# Side-chain substitutions in a minibinder against TssJ

The site considered here, on the type VI secretion system lipoprotein TssJ from Methylobacterium, poses a problem of mixed chemistry. Leucines, prolines and aromatic rings lie among acidic side chains and an arginine, on a surface assembled from strands, helices and loops. A binder must cover the nonpolar groups while leaving the charged and polar ones with suitable partners or with access to water.

The target sequence was: MVPNPSMSADAPEPGGIASSRRTLLLAGLSLLSGCATLLPPKETKLVVRVGTASDVNPSPTGVPSPLLVRVYTLRADTKFLQSDAQSLYDNDAAVLGTDLLSKHEFLLPPSSKDGFTATASADATVIAVVAGFRQLDIARWRAVAPIKFADINTATIAASGVAVTLAVQTEPKAWPL

The starting design, a 64-residue minibinder, was: ELSFYYRQTLKELFKELEKLKNGEDPYGGPEESDEELKRMIKEKTETYEKMLETLLKEIEEEEQ

Here is the predicted structure of the unmutated complex.
Amino acid sequence: MVPNPSMSADAPEPGGIASSRRTLLLAGLSLLSGCATLLPPKETKLVVRVGTASDVNPSPTGVPSPLLVRVYTLRADTKFLQSDAQSLYDNDAAVLGTDLLSKHEFLLPPSSKDGFTATASADATVIAVVAGFRQLDIARWRAVAPIKFADINTATIAASGVAVTLAVQTEPKAWPL
Amino acid sequence: ELSFYYRQTLKELFKELEKLKNGEDPYGGPEESDEELKRMIKEKTETYEKMLETLLKEIEEEEQ
Repeated sequence: MVPNPSMSADAPEPGGIASSRRTLLLAGLSLLSGCATLLPPKETKLVVRVGTASDVNPSPTGVPSPLLVRVYTLRADTKFLQSDAQSLYDNDAAVLGTDLLSKHEFLLPPSSKDGFTATASADATVIAVVAGFRQLDIARWRAVAPIKFADINTATIAASGVAVTLAVQTEPKAWPL
Repeated sequence: ELSFYYRQTLKELFKELEKLKNGEDPYGGPEESDEELKRMIKEKTETYEKMLETLLKEIEEEEQ
């Protein structure tokens, strides 16, 4: 009725060999899992520059005006390209749904520059811009461009008159493979 | 009443002014000094306040 502590110490609660084998297998699996954590995660980098010309966003009487610019990163551009400017400005989360990964906004007077840098979601495939021109019916109020996973993506957004443009240049990160 | 442009631009203007009033970093990031952050907030606030004044005058004149 009294358990013998000596037997427990030597016994394989062992079943010492069986326990040792299981422990070694689990330790081995842990080591293999550890190898994955030695590789740093790949990051998609975004460098965005936004600029407005002196003639940007004229009123119907020709007076240049401040421009509201939104920059999205998206999983895909389909919902964005199917949307009008009003629905994007009023309800972008509902309209874009799970495609919407990030949003940055700029309210820019004529002749101004702004920008940001960020790490983009790994799921991001597209950068998109929408601009709130006063004369939306004649404006080129949106643009899209692909971005490349795990690269440095430099996006240049320019607005002049009634048009916004977007250009993206990509560079591989200096990364030993 | 208010066109889409005025409605959206004023909405964003008021939102940004409220953030600046609460001392929020307009560019994000803890890397600026407190003095640099104060200067940036002041500068941005003045720019937006002038923009607001101009837009409100435009709206008034267009409603005349």

All structures were computed, and the effects on binding inferred from them are predictions that no experiment has tested.

In the starting model, the binder's first helix lay against target Tyr89, Leu136, Pro66 and Leu68, with binder Arg7 and Lys15 paired to target Asp90 and Glu105. The second helix covered target Leu107 and Pro109 and formed salt bridges to Asp114 and Arg134. Binder Tyr27, in the connecting loop, also touched Asp114. Each candidate carried one substitution and was compared with the template, meaning the best design up to that point.

## 1. Tyr5 to Phe

Changing Tyr5 to Phe in the binder's first helix left the ranking about the same. The tyrosine had hydrogen bonded to the backbone of target Pro66 and rested against Pro66 and Arg134. Phenylalanine, which lacks the hydroxyl, instead met target Ala85, Tyr89, Gly132 and Leu136 in a shifted pose. Binder Ser3 gained a hydrogen bond to the Arg134 backbone, while binder Tyr6 and Gln8 lost theirs to the target. The rearrangement appeared to exchange one set of contacts for another of similar worth, and Tyr5 was retained.

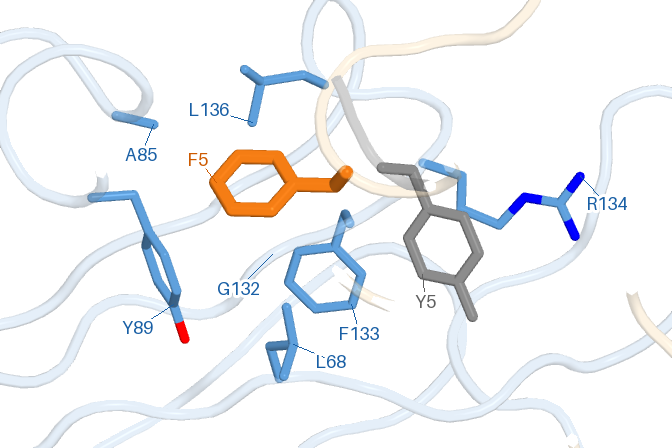
Tyr5 to Phe, with the old side chain in gray, the new one in orange and target residues, including Ala85, Tyr89, Arg134 and Leu136, in blue. Here and below, any dashes link polar atoms that lie close in one sampled model; a bond that most other predictions lack is treated as absent in the text.

## 2. Tyr6 to Asn

The next substitution, Tyr6 to Asn in the same helix, made no appreciable predicted difference. Tyrosine had formed a hydrogen bond with target Arg134, whereas the shorter asparagine had no stable contact with the target. The salt bridge from binder Glu62 to Arg134 also disappeared. Neither interaction seemed to contribute much, and the template was unchanged.

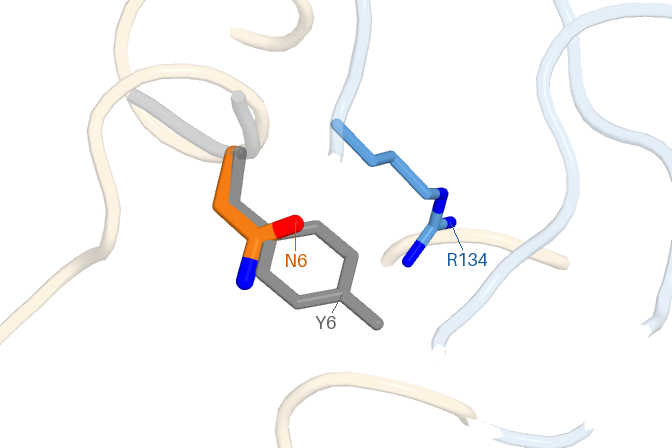
Tyr6 to Asn, shown with target Arg134.

## 3. Tyr6 to Val

With Tyr6 changed to Val, the candidate scored level with the template. Valine made no lasting target contact, and the same two links to target Arg134 were lost. Since a polar and a nonpolar replacement behaved alike, these links were probably dispensable, as interactions that compete with water often are. Tyr6 stayed in place.

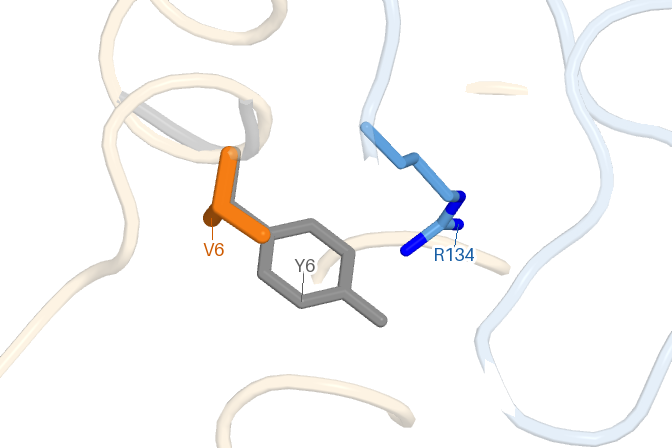
Tyr6 to Val beside target Arg134.

## 4. Gln8 to Ile

Gln8 to Ile, in the first helix, was predicted to improve binding. Glutamine had lain against target Tyr89 and hydrogen bonded to Asp90. Isoleucine gave up that bond but kept Tyr89 and also reached target Leu68. A branched hydrocarbon suits the space between a leucine and an aromatic ring, and the added nonpolar contact plausibly outweighed the loss of both the hydrogen bond and the salt bridge from binder Glu62 to target Arg134. This candidate became the template.

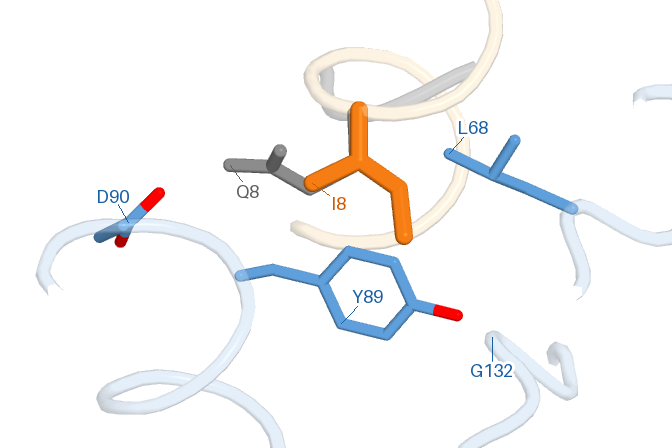
Gln8 to Ile among target Leu68, Tyr89, Asp90 and Gly132.

## 5. Tyr5 to Glu

Substituting Tyr5 to Glu in the first helix produced a large predicted loss. Tyrosine had bonded to the backbone of target Pro66 and leaned on Arg134, but with glutamate the binder could not be placed reliably, so no new contacts could be assigned. A carboxylate offers no ring surface and cannot donate a hydrogen bond to a backbone carbonyl. Given that phenylalanine had been tolerated, loss of the ring or introduction of charge was a likelier cause than loss of the hydroxyl alone. The substitution was discarded.

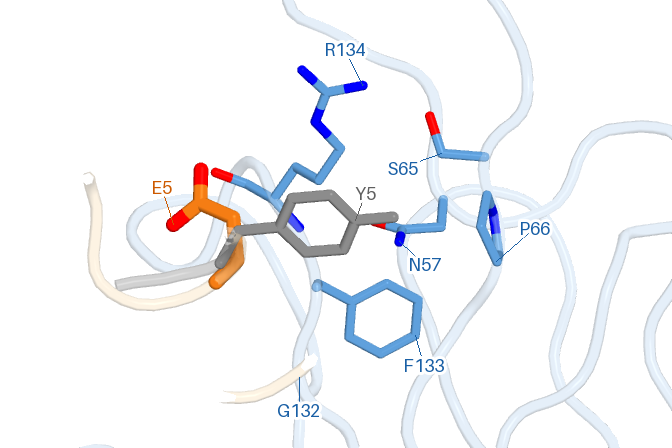
Tyr5 to Glu, with target Ser65, Pro66, Phe133 and Arg134.

## 6. Leu55 to Pro

The candidate carrying Leu55 to Pro, in the second helix, ranked far lower than the template. Leucine had only grazed target Arg134, and proline made no persistent contact. The larger changes were distant: binder Glu12 and Lys15 lost target Glu105, and binder Lys44 lost its salt bridge to Asp114. Proline lacks the amide hydrogen needed within a helix, so it probably distorted the scaffold that positioned these residues. Leu55 was kept.

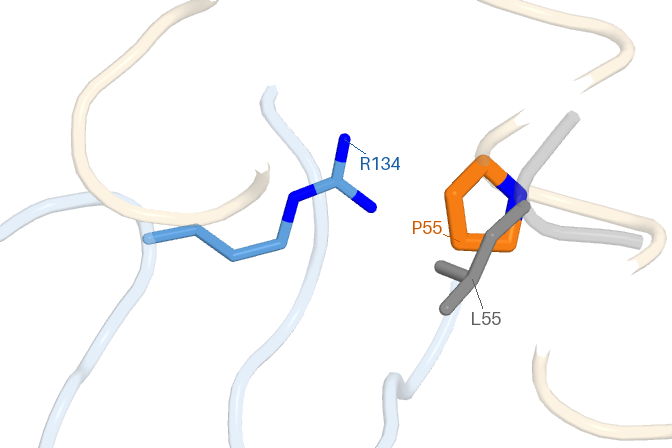
Leu55 to Pro near target Arg134.

## 7. Phe4 to His

Phe4 to His, near the start of the first helix, was expected to hurt binding. Phenylalanine had contacted Gln86, Tyr89 and Leu136 in the target's helical segments. Histidine preserved the first two contacts but not the one with Leu136. Its smaller, more polar ring presumably covered this largely nonpolar patch less well, and the template retained Phe4.

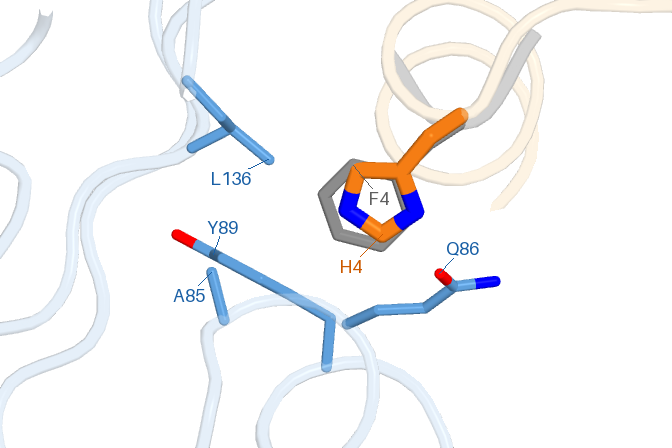
Phe4 to His, shown with target Ala85, Gln86, Tyr89 and Leu136.

## 8. Tyr48 to Phe

In the second helix, Tyr48 to Phe was neutral in the ranking. Both rings rested on Leu107, in a target strand. The tyrosine hydroxyl had made no hydrogen bond to the target, which was consistent with its removal having little effect. The template stood.

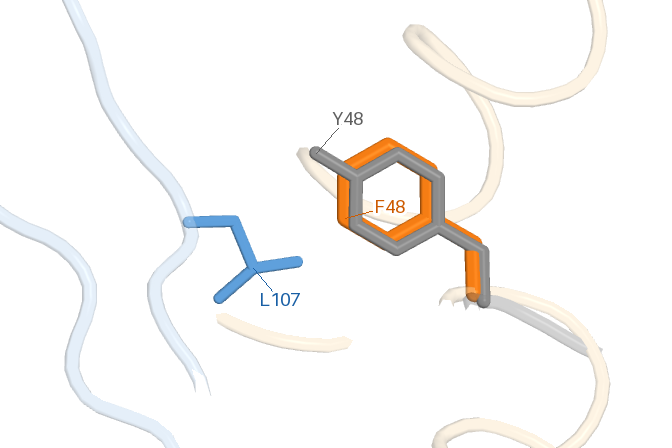
Tyr48 to Phe beside target Leu107.

## 9. Ile8 to Thr

Ile8 to Thr, in the first helix, scored below the template. Isoleucine had spanned target Leu68 and Tyr89, whereas threonine touched only Tyr89, and the pose shifted. Threonine shares isoleucine's branching but is shorter and polar. Both glutamine and threonine had now missed Leu68 and ranked under isoleucine, suggesting that this position benefited from enough hydrocarbon to engage both target residues. Ile8 was carried forward.

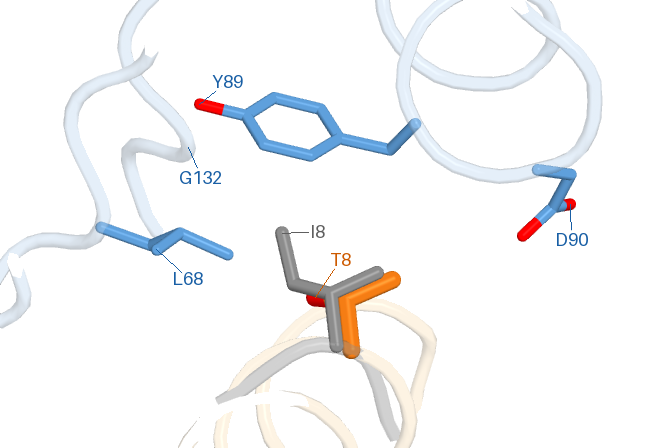
Ile8 to Thr among target Leu68, Tyr89, Asp90 and Gly132.

## 10. Tyr48 to His

Tyr48 to His, in the second helix, gave a predicted gain. Histidine only brushed target Leu107, against which the tyrosine had packed, so the direct contact did not explain the result. Elsewhere, binder Thr9 now met Leu107, and binder Tyr27 gained contacts with target Glu105 and Phe106. The smaller ring may have allowed the first helix and the loop to settle closer to this strand, which would also account for the lack of benefit from phenylalanine, a ring nearly as bulky as tyrosine. The candidate became the new template, carrying Ile8 and His48.

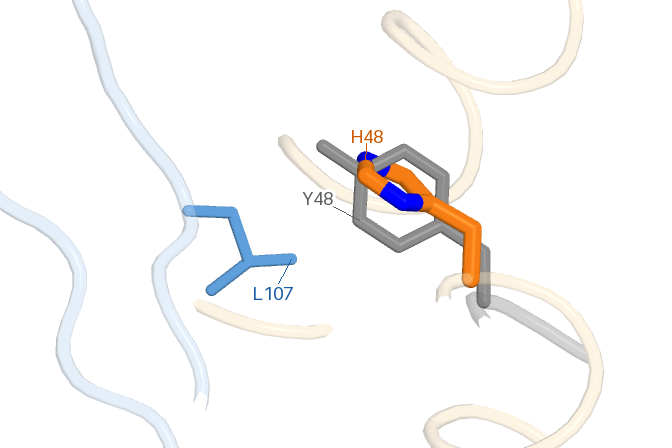
Tyr48 to His beside target Leu107.

## 11. Lys44 to Glu

Reversing a charge in the second helix, Lys44 to Glu, was predicted to impair binding severely. Lysine had formed a salt bridge with target Asp114, while glutamate held no stable contact. The pose shifted, and binder Tyr27 lost both its contacts with target Glu105 and Phe106 and its hydrogen bond to the Leu107 backbone. Replacing an attraction with a likely repulsion seemed to have dislodged the loop as well. Lys44 was retained.

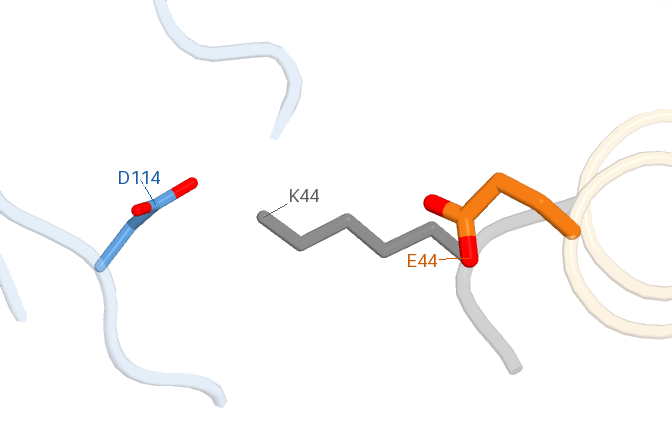
Lys44 to Glu, shown with target Asp114.

## 12. Tyr27 to Asn

The loop substitution Tyr27 to Asn ranked alongside the template. Tyrosine had touched target Glu105, Phe106 and Asp114 and hydrogen bonded to the backbone of Leu107. Asparagine kept the Phe106 contact and bonded to the backbone of Glu105 instead. A small amide can pair with exposed backbone groups of a strand, and this may have compensated for the missing ring. With no advantage predicted, Tyr27 remained.

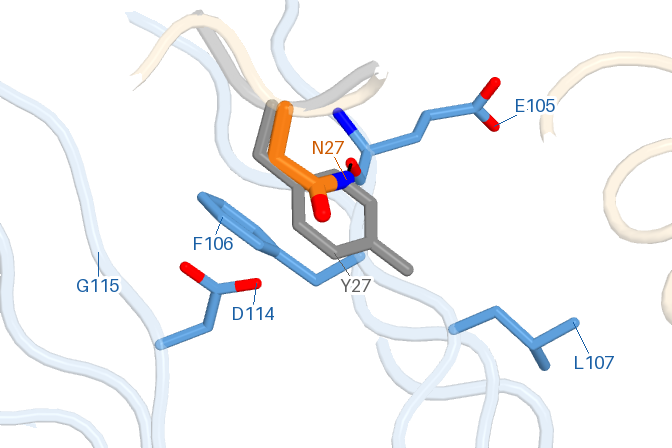
Tyr27 to Asn, with target Glu105, Phe106, Leu107 and Asp114.

## 13. Phe4 to Glu

A predicted loss followed from Phe4 to Glu in the first helix. The contacts with target Gln86, Tyr89 and Leu136 all disappeared, and the new carboxylate lay close to target Asp90, a like charge. Together with the histidine result, this pointed to a preference for a large nonpolar side chain, with repulsion a possible further cost for glutamate. The candidate was set aside.

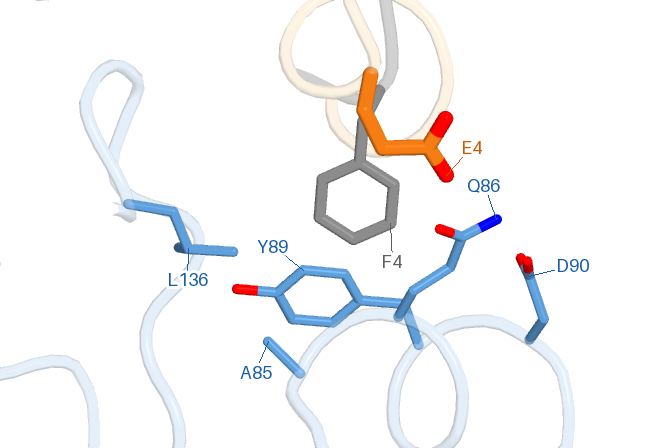
Phe4 to Glu, with target Gln86, Tyr89, Asp90 and Leu136.

## 14. Leu37 to Arg

Leu37 to Arg, in the second helix, was expected neither to help nor to hurt. Neither side chain made sustained contact with the target, so the added positive charge had no partner across the interface. The template kept its leucine.

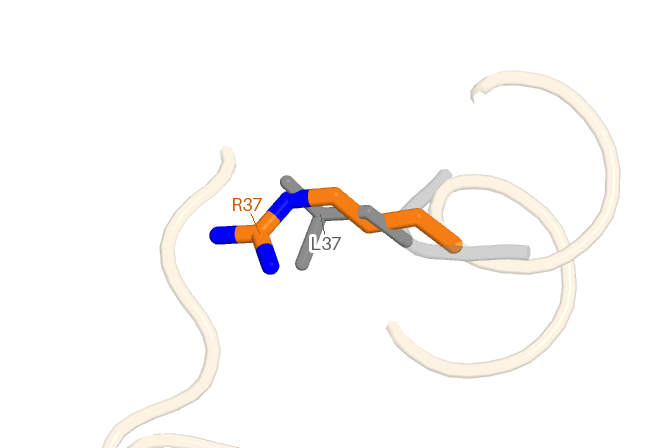
Leu37 to Arg, with no target residue close enough to be drawn.

## 15. Tyr27 to Leu

When Tyr27 was changed to Leu in the loop, the candidate ranked lower. Leucine still touched target Phe106 but lost Glu105, Asp114 and the hydrogen bond to the Leu107 backbone. Unlike tyrosine and asparagine, it has no side-chain group capable of hydrogen bonding, which suggested that nonpolar contact alone was insufficient at this strand. The substitution was not adopted.

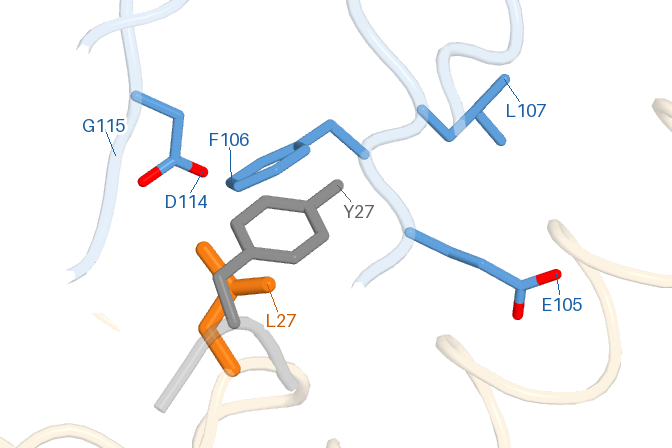
Tyr27 to Leu, with target Glu105, Phe106, Leu107 and Asp114.

## 16. Glu62 to Asp

Glu62 to Asp, at the end of the second helix, left predicted binding essentially unchanged. Glutamate had by now only marginal contact with target Arg134, and the shorter aspartate had no consistent contact. This agreed with the earlier candidates that had lost the Glu62 salt bridge without an overall penalty. The template was unaltered.

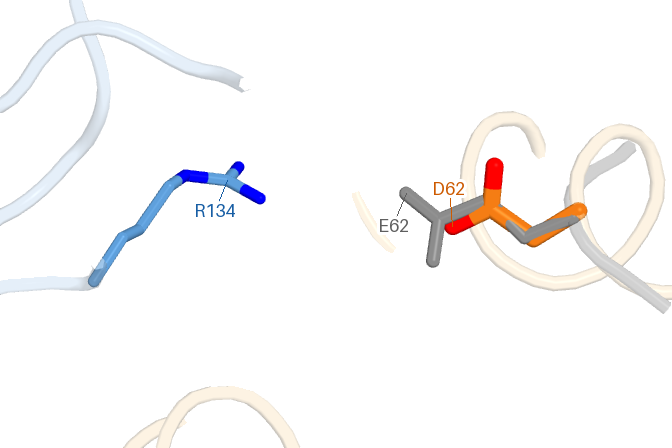
Glu62 to Asp near target Arg134.

## 17. Tyr5 to Glu

Tyr5 to Glu, now made in the template containing His48, scored far below it. In place of tyrosine's hydrogen bond to the target Pro66 backbone and its contact with Arg134, there was again no trustworthy binding arrangement. The nearby arginine might have seemed a natural partner for an acid, but in neither background did that prospect make up for losing the aromatic residue. Tyr5 was kept.

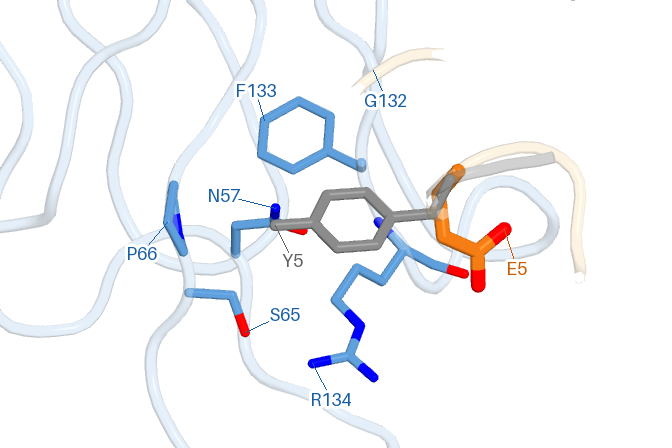
Tyr5 to Glu, shown with target Asn57, Pro66, Gly132 and Arg134.

## 18. Tyr27 to Lys

Tyr27 to Lys, in the loop, was predicted to impair binding. Lysine formed a salt bridge with target Asp114 but gave up tyrosine's contacts with Glu105 and Phe106 and its bond to the Leu107 backbone. Binder Lys44 lost its own bridge to Asp114, so one ion pair merely replaced another. Binder Thr9 and Thr47 also lost target Leu107 and Pro109, respectively. Like leucine, lysine failed to bond to the strand backbone, a plausible common reason for their lower ranking. Tyr27 was retained.

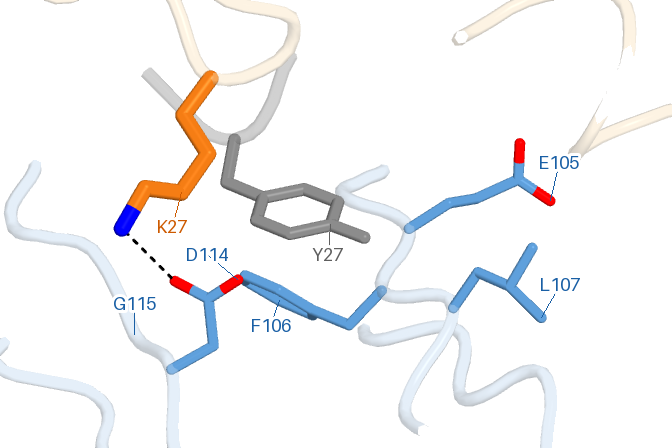
Tyr27 to Lys, with target Glu105, Phe106, Leu107 and Asp114.

## The final design and the preferences of the site

The best design was candidate 10, which combined Gln8 to Ile with Tyr48 to His. It ranked far higher than the starting design, and its interface was predicted with confidence.

Its sequence was: ELSFYYRITLKELFKELEKLKNGEDPYGGPEESDEELKRMIKEKTETHEKMLETLLKEIEEEEQ

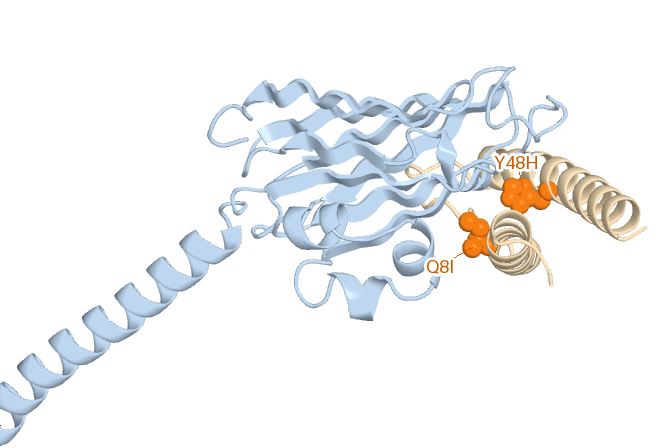
The final complex, with the target in pale blue, the binder in pale orange and the side chains that differ from the start as orange spheres.

The predictions favored nonpolar coverage by the first helix, with a large hydrophobic ring at binder position 4 against target Tyr89 and Leu136, and isoleucine at position 8 spanning target Leu68 and Tyr89. Position 5 accepted either aromatic residue tried, with tyrosine bonding to the target Pro66 backbone. Along the target strand from Glu105 to Leu107, the models favored a side chain at binder position 27 that hydrogen bonded to the backbone, as tyrosine and asparagine did, and histidine over larger rings at position 48. Lysine at position 44 complemented target Asp114.

Binder Met51 against target Pro66, Leu107 and Pro109, and the salt bridges from binder Arg7, Lys15 and Glu58, were also present in the final model, although their importance was not tested. Positions 6, 37 and 62 tolerated the substitutions tried. The predictions argued against glutamate at positions 4, 5 and 44, smaller polar residues at 4 and 8, leucine or lysine at 27, and proline within the second helix.